The target is the U6 snRNA-associated Sm-like protein LSm6 from Microgastrinae.

Target sequence: MSRKEALQQFIHQIHGRPVVVKLNSGVDYRGVLACLDGYMNIALEQTEEYVNGQLKDKYGDAFIRGNNVLYISTQRRRT

Starting minibinder: PEYYQKYEEYSEEDRKEIERILDDILKYFEINLSREELFEIFKDNLLQLYFFYSRPEKYSKNGKIIKMVYIDDKGKKHKIEVKKKQ

Folding the sequences together gives this model.
């Protein structure tokens, strides 16, 4: 399996889950999880940036290097 | 971690693929960063580069600037604006 094929397959497996990504800085990124690897590197879609509980900015995609991540919280929405 | 993997550790084939992807991105999109700036952001982030490149439908909206953010390994925020060329 090529690196490109492996990446495509990984993206398909985790696509579509809503998450909150808390950074070590205290900033939250809320969005749809598009990519997550074993080193906590993250790609989000439809991303909102919250600082001190206030919406500060909106982005399409967000790419976050894993060393910045304190935790990721997911939500279940359907049974 | 592997995703701190250095560009120098990639095979020649992978390095050529990275360069090809960057050239394709710049051929079809107006981006508020130079090729060198994009290279520095993504050279050690192959998974994120491929994810960015594999989603062309997100950038098919004519005349609309799509805002993106990249948080690097030092915690620095990079704002990226992408617009599809006509």
């Amino acid at each position: 399996m090529s690196r490109k094929e492996a990446l495509q397959q990984f993206i398909h497996q985790i696509h579509g889950r809503p998450v909150v990504v808390k950074l070590n800085s205290g900033v939250d990124y809320r969005g749809v999880l598009a990519c997550l690897d074993g080193y906590m590197n993250i790609a989000l879609e439809q991303t909102e940036e919250y600082v001190n509980g206030q919406l500060k900015d909106k982005y399409g995609d967000a790419f976050i290097r894993g060393n910045n991540v304190l935790y990721i919280s997911t939500q279940r929405r359907r049974t | 971690p592997e995703y701190y993997q250095k560009y120098e550790e990639y095979s020649e084939e992978d390095r050529k693929e990275i360069e090809r992807i960057l050239d394709d991105i710049l051929k079809y999109f107006e981006i508020n960063l130079s090729r060198e700036e994009l290279f520095e952001i993504f050279k050690d982030n192959l998974l994120q580069l491929y994810f960015f490149y594999s989603r062309p439908e997100k950038y098919s909206k004519n005349g609309k600037i799509i805002k993106m953010v990249y948080i690097d390994d030092k915690g620095k925020k990079h704002k990226i604006e992408v617009k599809k060329k006509q």

All structures and binding effects described here are computed predictions, and none has been measured in a lab.

## Mutant 1: F51E

F51, in the binder's third helix, rests against target A34, A43, E45 and F63. Is F51E a neutral change for predicted binding?

Yes, about neutral, so the starting sequence remains the working design. The glutamate finds no steady partner and the binder shifts, losing contact with target C35, D37 and I42. Binder L49 now reaches target F63 and binder I66 meets target G60, which may offset the losses.

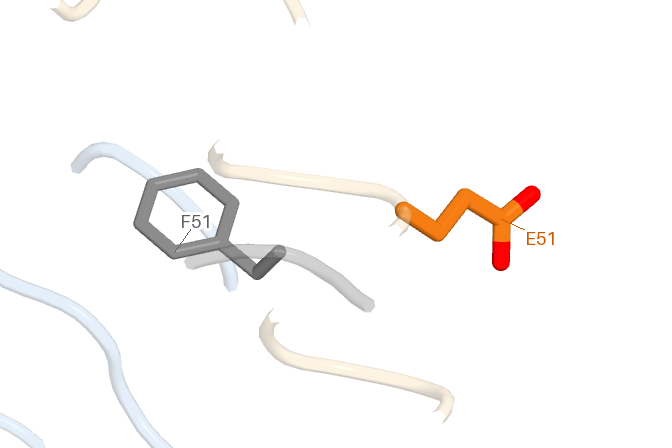
F51E with the old binder laid onto the new pose, the old side chain gray and the new one orange; target residues, blue in other close-ups, are too distant to draw. Dashes in these pictures mark polar contacts in a single prediction; the text follows the consensus of the predictions, so the two can differ.

## Mutant 2: L47I+Y50N+K77M

In the same helix, binder L47 lies against target C35 and D37, while binder Y50 grazes target K4. K77, on the binder's third strand, forms a salt bridge with target E49. Can L47I+Y50N+K77M out-bind the working design in the model?

No, it falls short. The isoleucine and methionine only brush the target, and the asparagine has no lasting contact. Hydrogen bonds from binder D44 and N45 to target R65 also disappear. These losses, along with the salt bridge, could explain the drop, but no single substitution can be blamed.

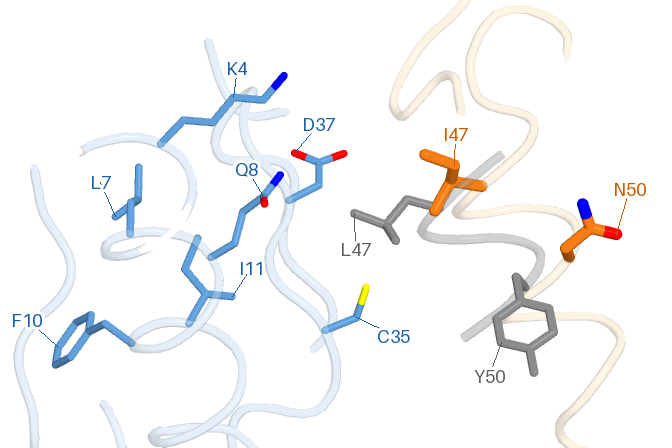
L47I and Y50N, with target residues including K4, C35 and D37.

## Mutant 3: Y50Q

Here binder Y50, with its faint touch on target K4, changes alone. What does Y50Q do to the computed strength of the complex?

Nothing notable, and the tyrosine stays. The glutamine holds no steady contact, while binder R55 picks up target E45 and D61. The ring probably contributes little at this edge of the interface.

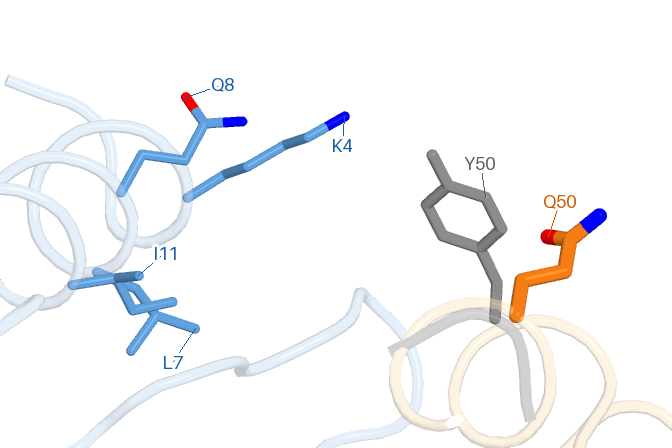
Y50Q beside target K4, L7, Q8 and I11.

## Mutant 4: F51M+I71L+K79A

Binder F51 covers the patch around target A43 and F63. I71, on the binder's second strand, nestles among target Y29, I64 and N68, and K79, on its third, pairs with target D57 and leans on target Y59. Which direction does predicted binding move with F51M+I71L+K79A?

Downward. The leucine keeps the strand's backbone hydrogen bonds and trades target Y29 for L23, but the methionine only skims target C35 and the alanine loses touch. Giving up both aromatic packing and a salt bridge is a plausible cause, though the effects cannot be separated.

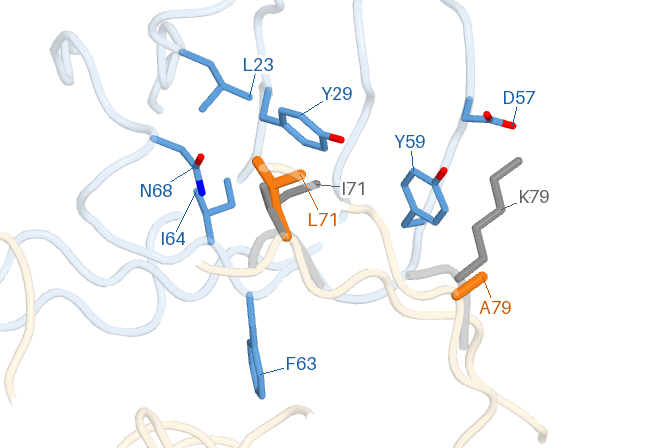
I71L and K79A, with target residues including L23, Y29, D57, Y59 and I64.

## Mutant 5: E2Y+L47F+F51E

E2, near the binder's N-terminus, has no stable target contact. Binder L47 sits on target C35 and D37, and binder F51 on the patch around target F63. How does E2Y+L47F+F51E change predicted affinity?

It probably raises it, and this becomes the working design. None of the new side chains holds the target steadily. Instead, binder F52 settles on target A34, binder Y53 hydrogen-bonds to target D61, and binder I66 meets target G60, suggesting that the helix seats differently. F51E alone is neutral, so the gain seems to need at least one of its companions.

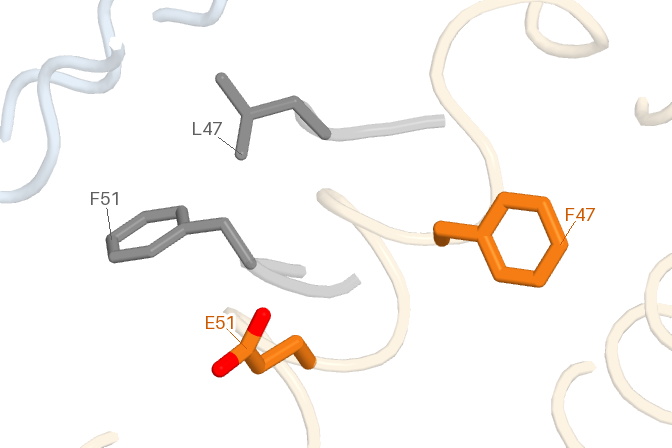
F51E and L47F with the old binder laid onto the new pose, and no target residue near enough to draw.

## Mutant 6: Y4F+Y53H+D72F

Binder Y4 touches target Y39, and binder Y53 hydrogen-bonds to target D61. Backbone hydrogen bonds also link binder Y4 to target R65 and binder D72 to target N68. Is Y4F+Y53H+D72F neutral as far as modelled binding goes?

No, it is highly detrimental. The binder can no longer be placed reliably on the target, so there are no new contacts to interpret. A histidine may be too short to replace binder Y53, but either of the other substitutions could be responsible.

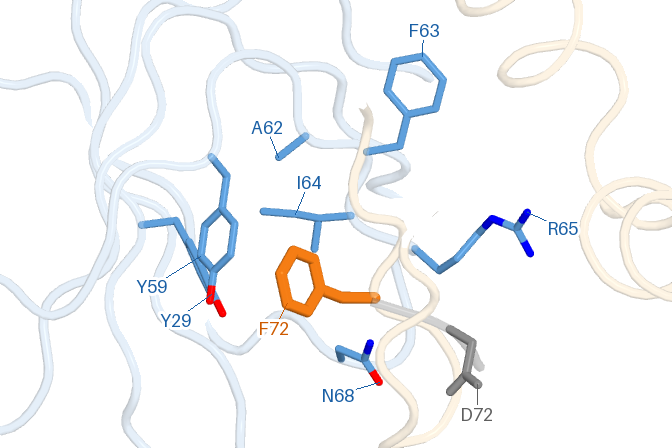
D72F, with target residues including F63, I64, R65 and N68.

## Mutant 7: Q48F+R55F+I71S

Binder Q48, in the third helix, now hydrogen-bonds to target D37, and R55 in the following loop brushes target A34 and C35. Binder I71 fits among target L23, Y29, I64 and N68. Is Q48F+R55F+I71S expected to out-bind the working design?

No, it falls far short. Binder F48 finds packing around target N41 and F63, while binder F55 finds none. The serine keeps the backbone pairing but packs only against target I64, and binder F52 and Y53 lose their recently gained contacts. A small polar residue in a largely hydrophobic pocket is one likely cost, and a disturbed helix is another.

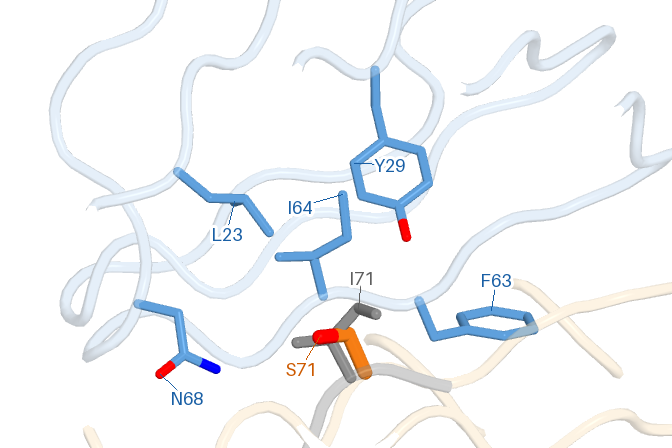
I71S among target L23, Y29, F63, I64 and N68.

## Mutant 8: F52S

F52, in the binder's third helix, presses against target A34, A43 and D61. What does F52S do to the predicted strength of the complex?

It weakens it severely, leaving no trustworthy bound arrangement. With only one substitution, the damage traces to this position. The small target alanines probably offer a surface that a broad nonpolar ring can cover and a serine cannot.

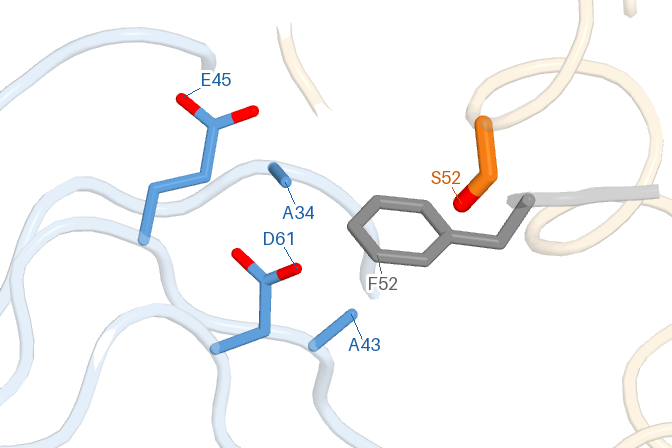
F52S with target A34, A43, E45 and D61.

## Mutant 9: Y59R

The binder's own Y59, in its fourth helix, has no steady partner in the working design. Which way does computed binding move with Y59R?

Upward, and the substitution is carried forward. The arginine makes no lasting contact either, although binder Y53 gains target F63 and binder I71 loses target L23. Extra positive charge may suit the acidic target E45 and D61, but no direct contact confirms that.

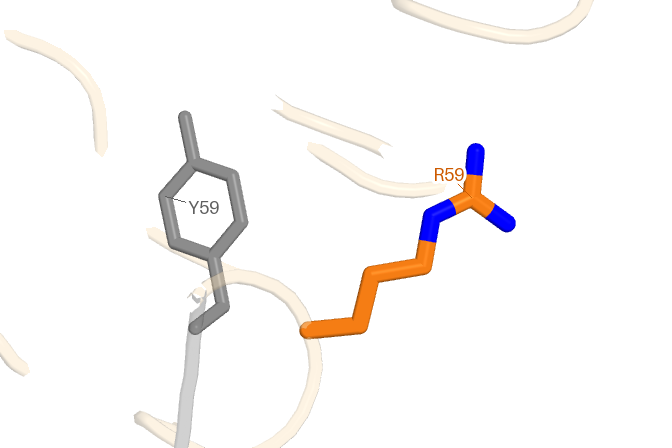
Binder substitution Y59R, with no target residue close enough to show.

## Mutant 10: E57M

Binder E57, also in the fourth helix, does not engage the target. How does E57M change the expected affinity?

It probably lowers it. The methionine stays unengaged, and binder Y53 slips off target F63. The effect looks indirect, perhaps because a charged residue suits this position better than a greasy one.

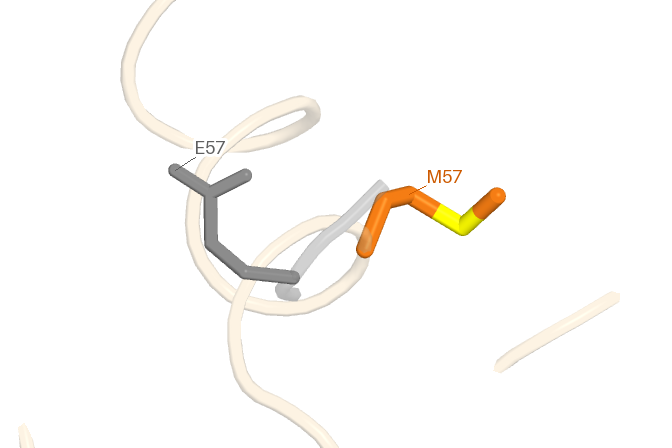
E57M with the old binder laid onto the new pose, and no target residue within drawing range.

## Mutant 11: V69I

V69, on the binder's second strand, packs against target Y59 and A62 while its backbone pairs with target D61 and F63. Is V69I neutral for predicted binding?

Yes, and the working design keeps its valine. Isoleucine preserves those contacts and also reaches target Y29. Both residues are beta-branched and suit a strand, so valine apparently does enough already.

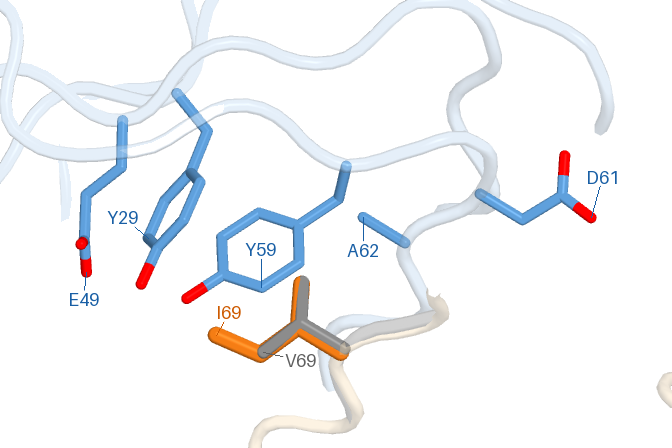
V69I near target Y29, E49, Y59, D61 and A62.

## Mutant 12: M68K

Next along that strand, binder M68 lies across target D61 and F63. Can the M68K variant beat the working design on computed binding?

No, it falls well behind. The lysine keeps both neighbors and even forms a salt bridge with target D61, but binder D44, L49 and F52 lose their holds on target R65, F63 and A34, respectively. A charge beside this hydrophobic cluster probably disrupts more than the new pairing repays.

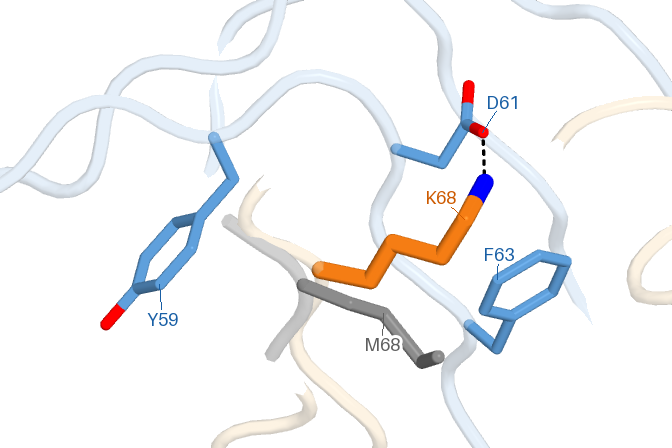
M68K with target Y59, D61 and F63.

## Mutant 13: P1M

P1, the binder's first residue, has no persistent contact with the target. What does P1M do to the modelled strength of the complex?

It strengthens it, so P1M joins the working design. The methionine has no steady partner either, and the contacts do not explain the gain.

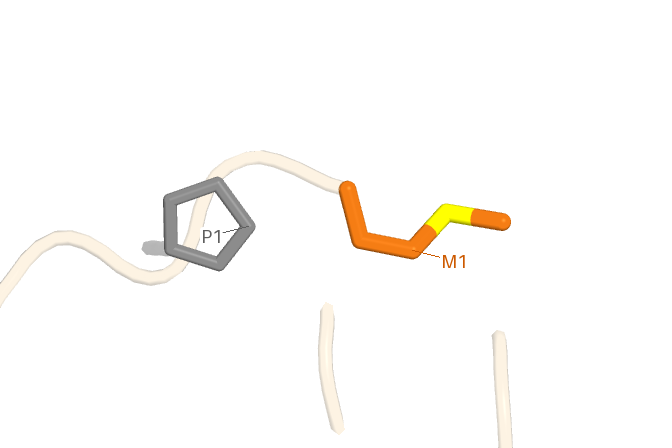
P1M with the old binder laid onto the new pose, and no target residue near enough to appear.

## Mutant 14: V69I+Y70F+K77E

Binder V69 touches target Y59 and A62, binder Y70 rests on target F63 and R65, and binder K77 pairs with target E49. Which direction does predicted binding take with V69I+Y70F+K77E?

Downward. The phenylalanine loses target R65, and the glutamate, despite hydrogen-bonding to target Y29, puts a negative charge near target E49. Salt bridges from binder D73 and K79 vanish too. Since V69I alone is neutral, suspicion falls on the charge repulsion, the missing hydroxyl or both.

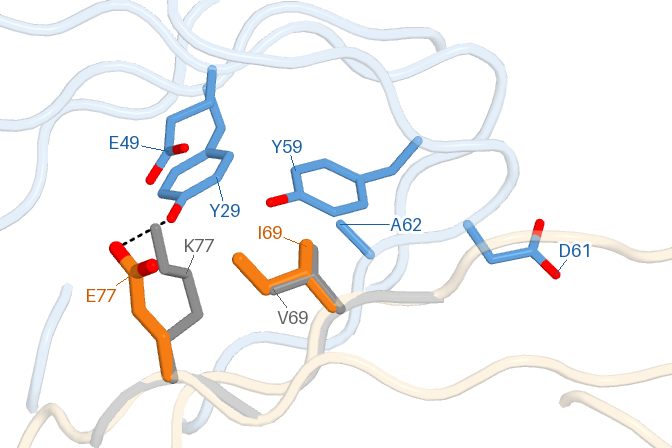
V69I and K77E, with target residues including Y29, E49 and Y59.

## Mutant 15: N45P

Binder N45, in the loop before the third helix, hydrogen-bonds to target R65. How does N45P change computed affinity?

It probably lowers it, and by a lot. Proline cannot make that bond, and binder D44 trades its backbone hydrogen bond to target R65 for a salt bridge. Binder L49 and F52 also lose packing, which suggests that the rigid proline reshapes the loop and unsettles the helix beyond it.

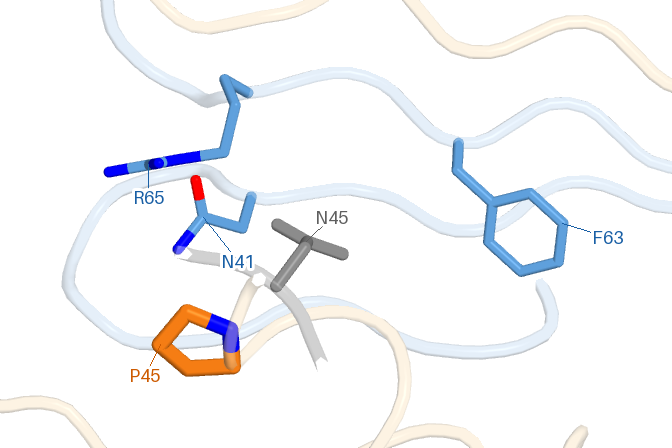
N45P beside target N41, F63 and R65.

## Mutant 16: N62S

Binder N62 sits in the loop before the second strand, without a regular target partner. Is N62S a neutral change for modelled binding?

No, it is detrimental. The serine also stays off the target, and the only contact change is that binder Q48 reaches target F63. That leaves the decline unexplained.

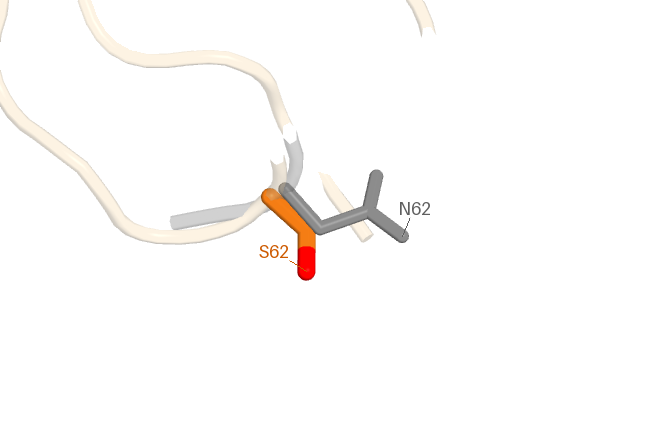
N62S, with no target residue close enough to draw.

## Mutant 17: Q48L

In the working design, binder Q48 leans on target C35. Can Q48L deliver tighter predicted binding?

No, it falls far short. The leucine touches target C35 and N41, but binder D73 loses its salt bridge with target R65. This site may prefer a polar residue, which would also fit the poor result of the mutant containing Q48F.

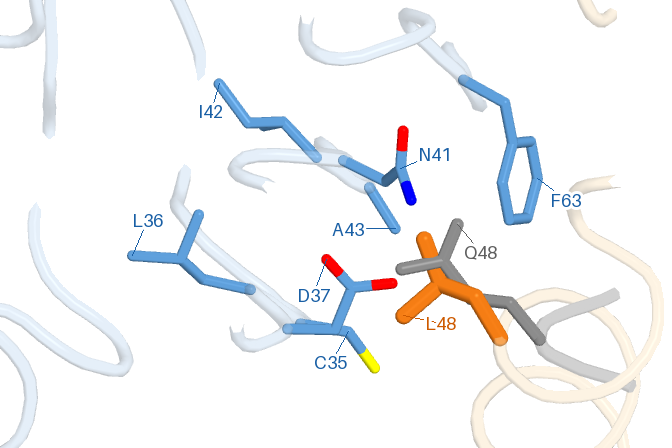
Q48L, with target residues including C35, D37, N41 and F63.

## What the predictions favor

The best design carries P1M+E2Y+L47F+F51E+Y59R. It has a confidently modelled interface and is predicted to bind far better than the start.

Final sequence: MYYYQKYEEYSEEDRKEIERILDDILKYFEINLSREELFEIFKDNLFQLYEFYSRPEKRSKNGKIIKMVYIDDKGKKHKIEVKKKQ

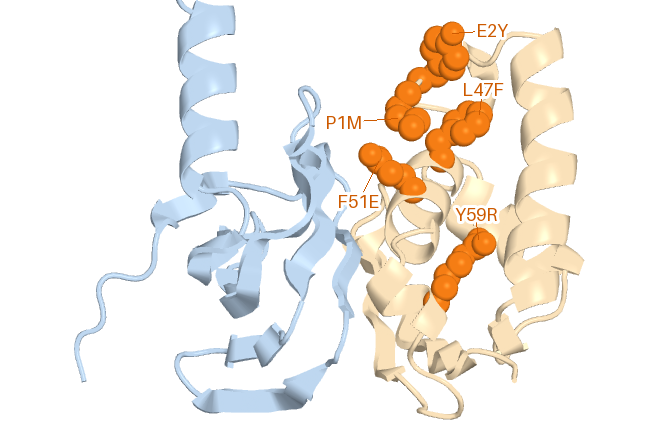
The whole final complex, with the target pale blue, the binder pale orange and side chains that differ from the start as orange spheres.

The predictions favor a binder strand, residues 67 to 71, that pairs backbone to backbone with the target between G60 and R65. Its side chains should supply nonpolar packing: methionine at 68, valine or isoleucine at 69, tyrosine at 70 and isoleucine at 71. Alongside it, binder L49, F52 and Y53 gather around target F63, with the strongest evidence for the aromatic ring at 52.

Around this core, the favored design meets target E45, E49, D57 and D61 with lysines at binder positions 58, 67, 77 and 79. It holds target R65 through binder D44, N45 and D73, and keeps a polar glutamine at 48.

The models argue against lysine at binder position 68, proline at 45, leucine at 48 and serine at 52. Less certainly, because these substitutions come in combinations, they disfavor shrinking 71 or removing the positive charge at 77 or 79. None of the retained substitutions touches the target steadily, so the predictions favor preserving the core and exploring around it, bearing in mind that even noncontacting positions such as binder E57 and N62 can be costly to change.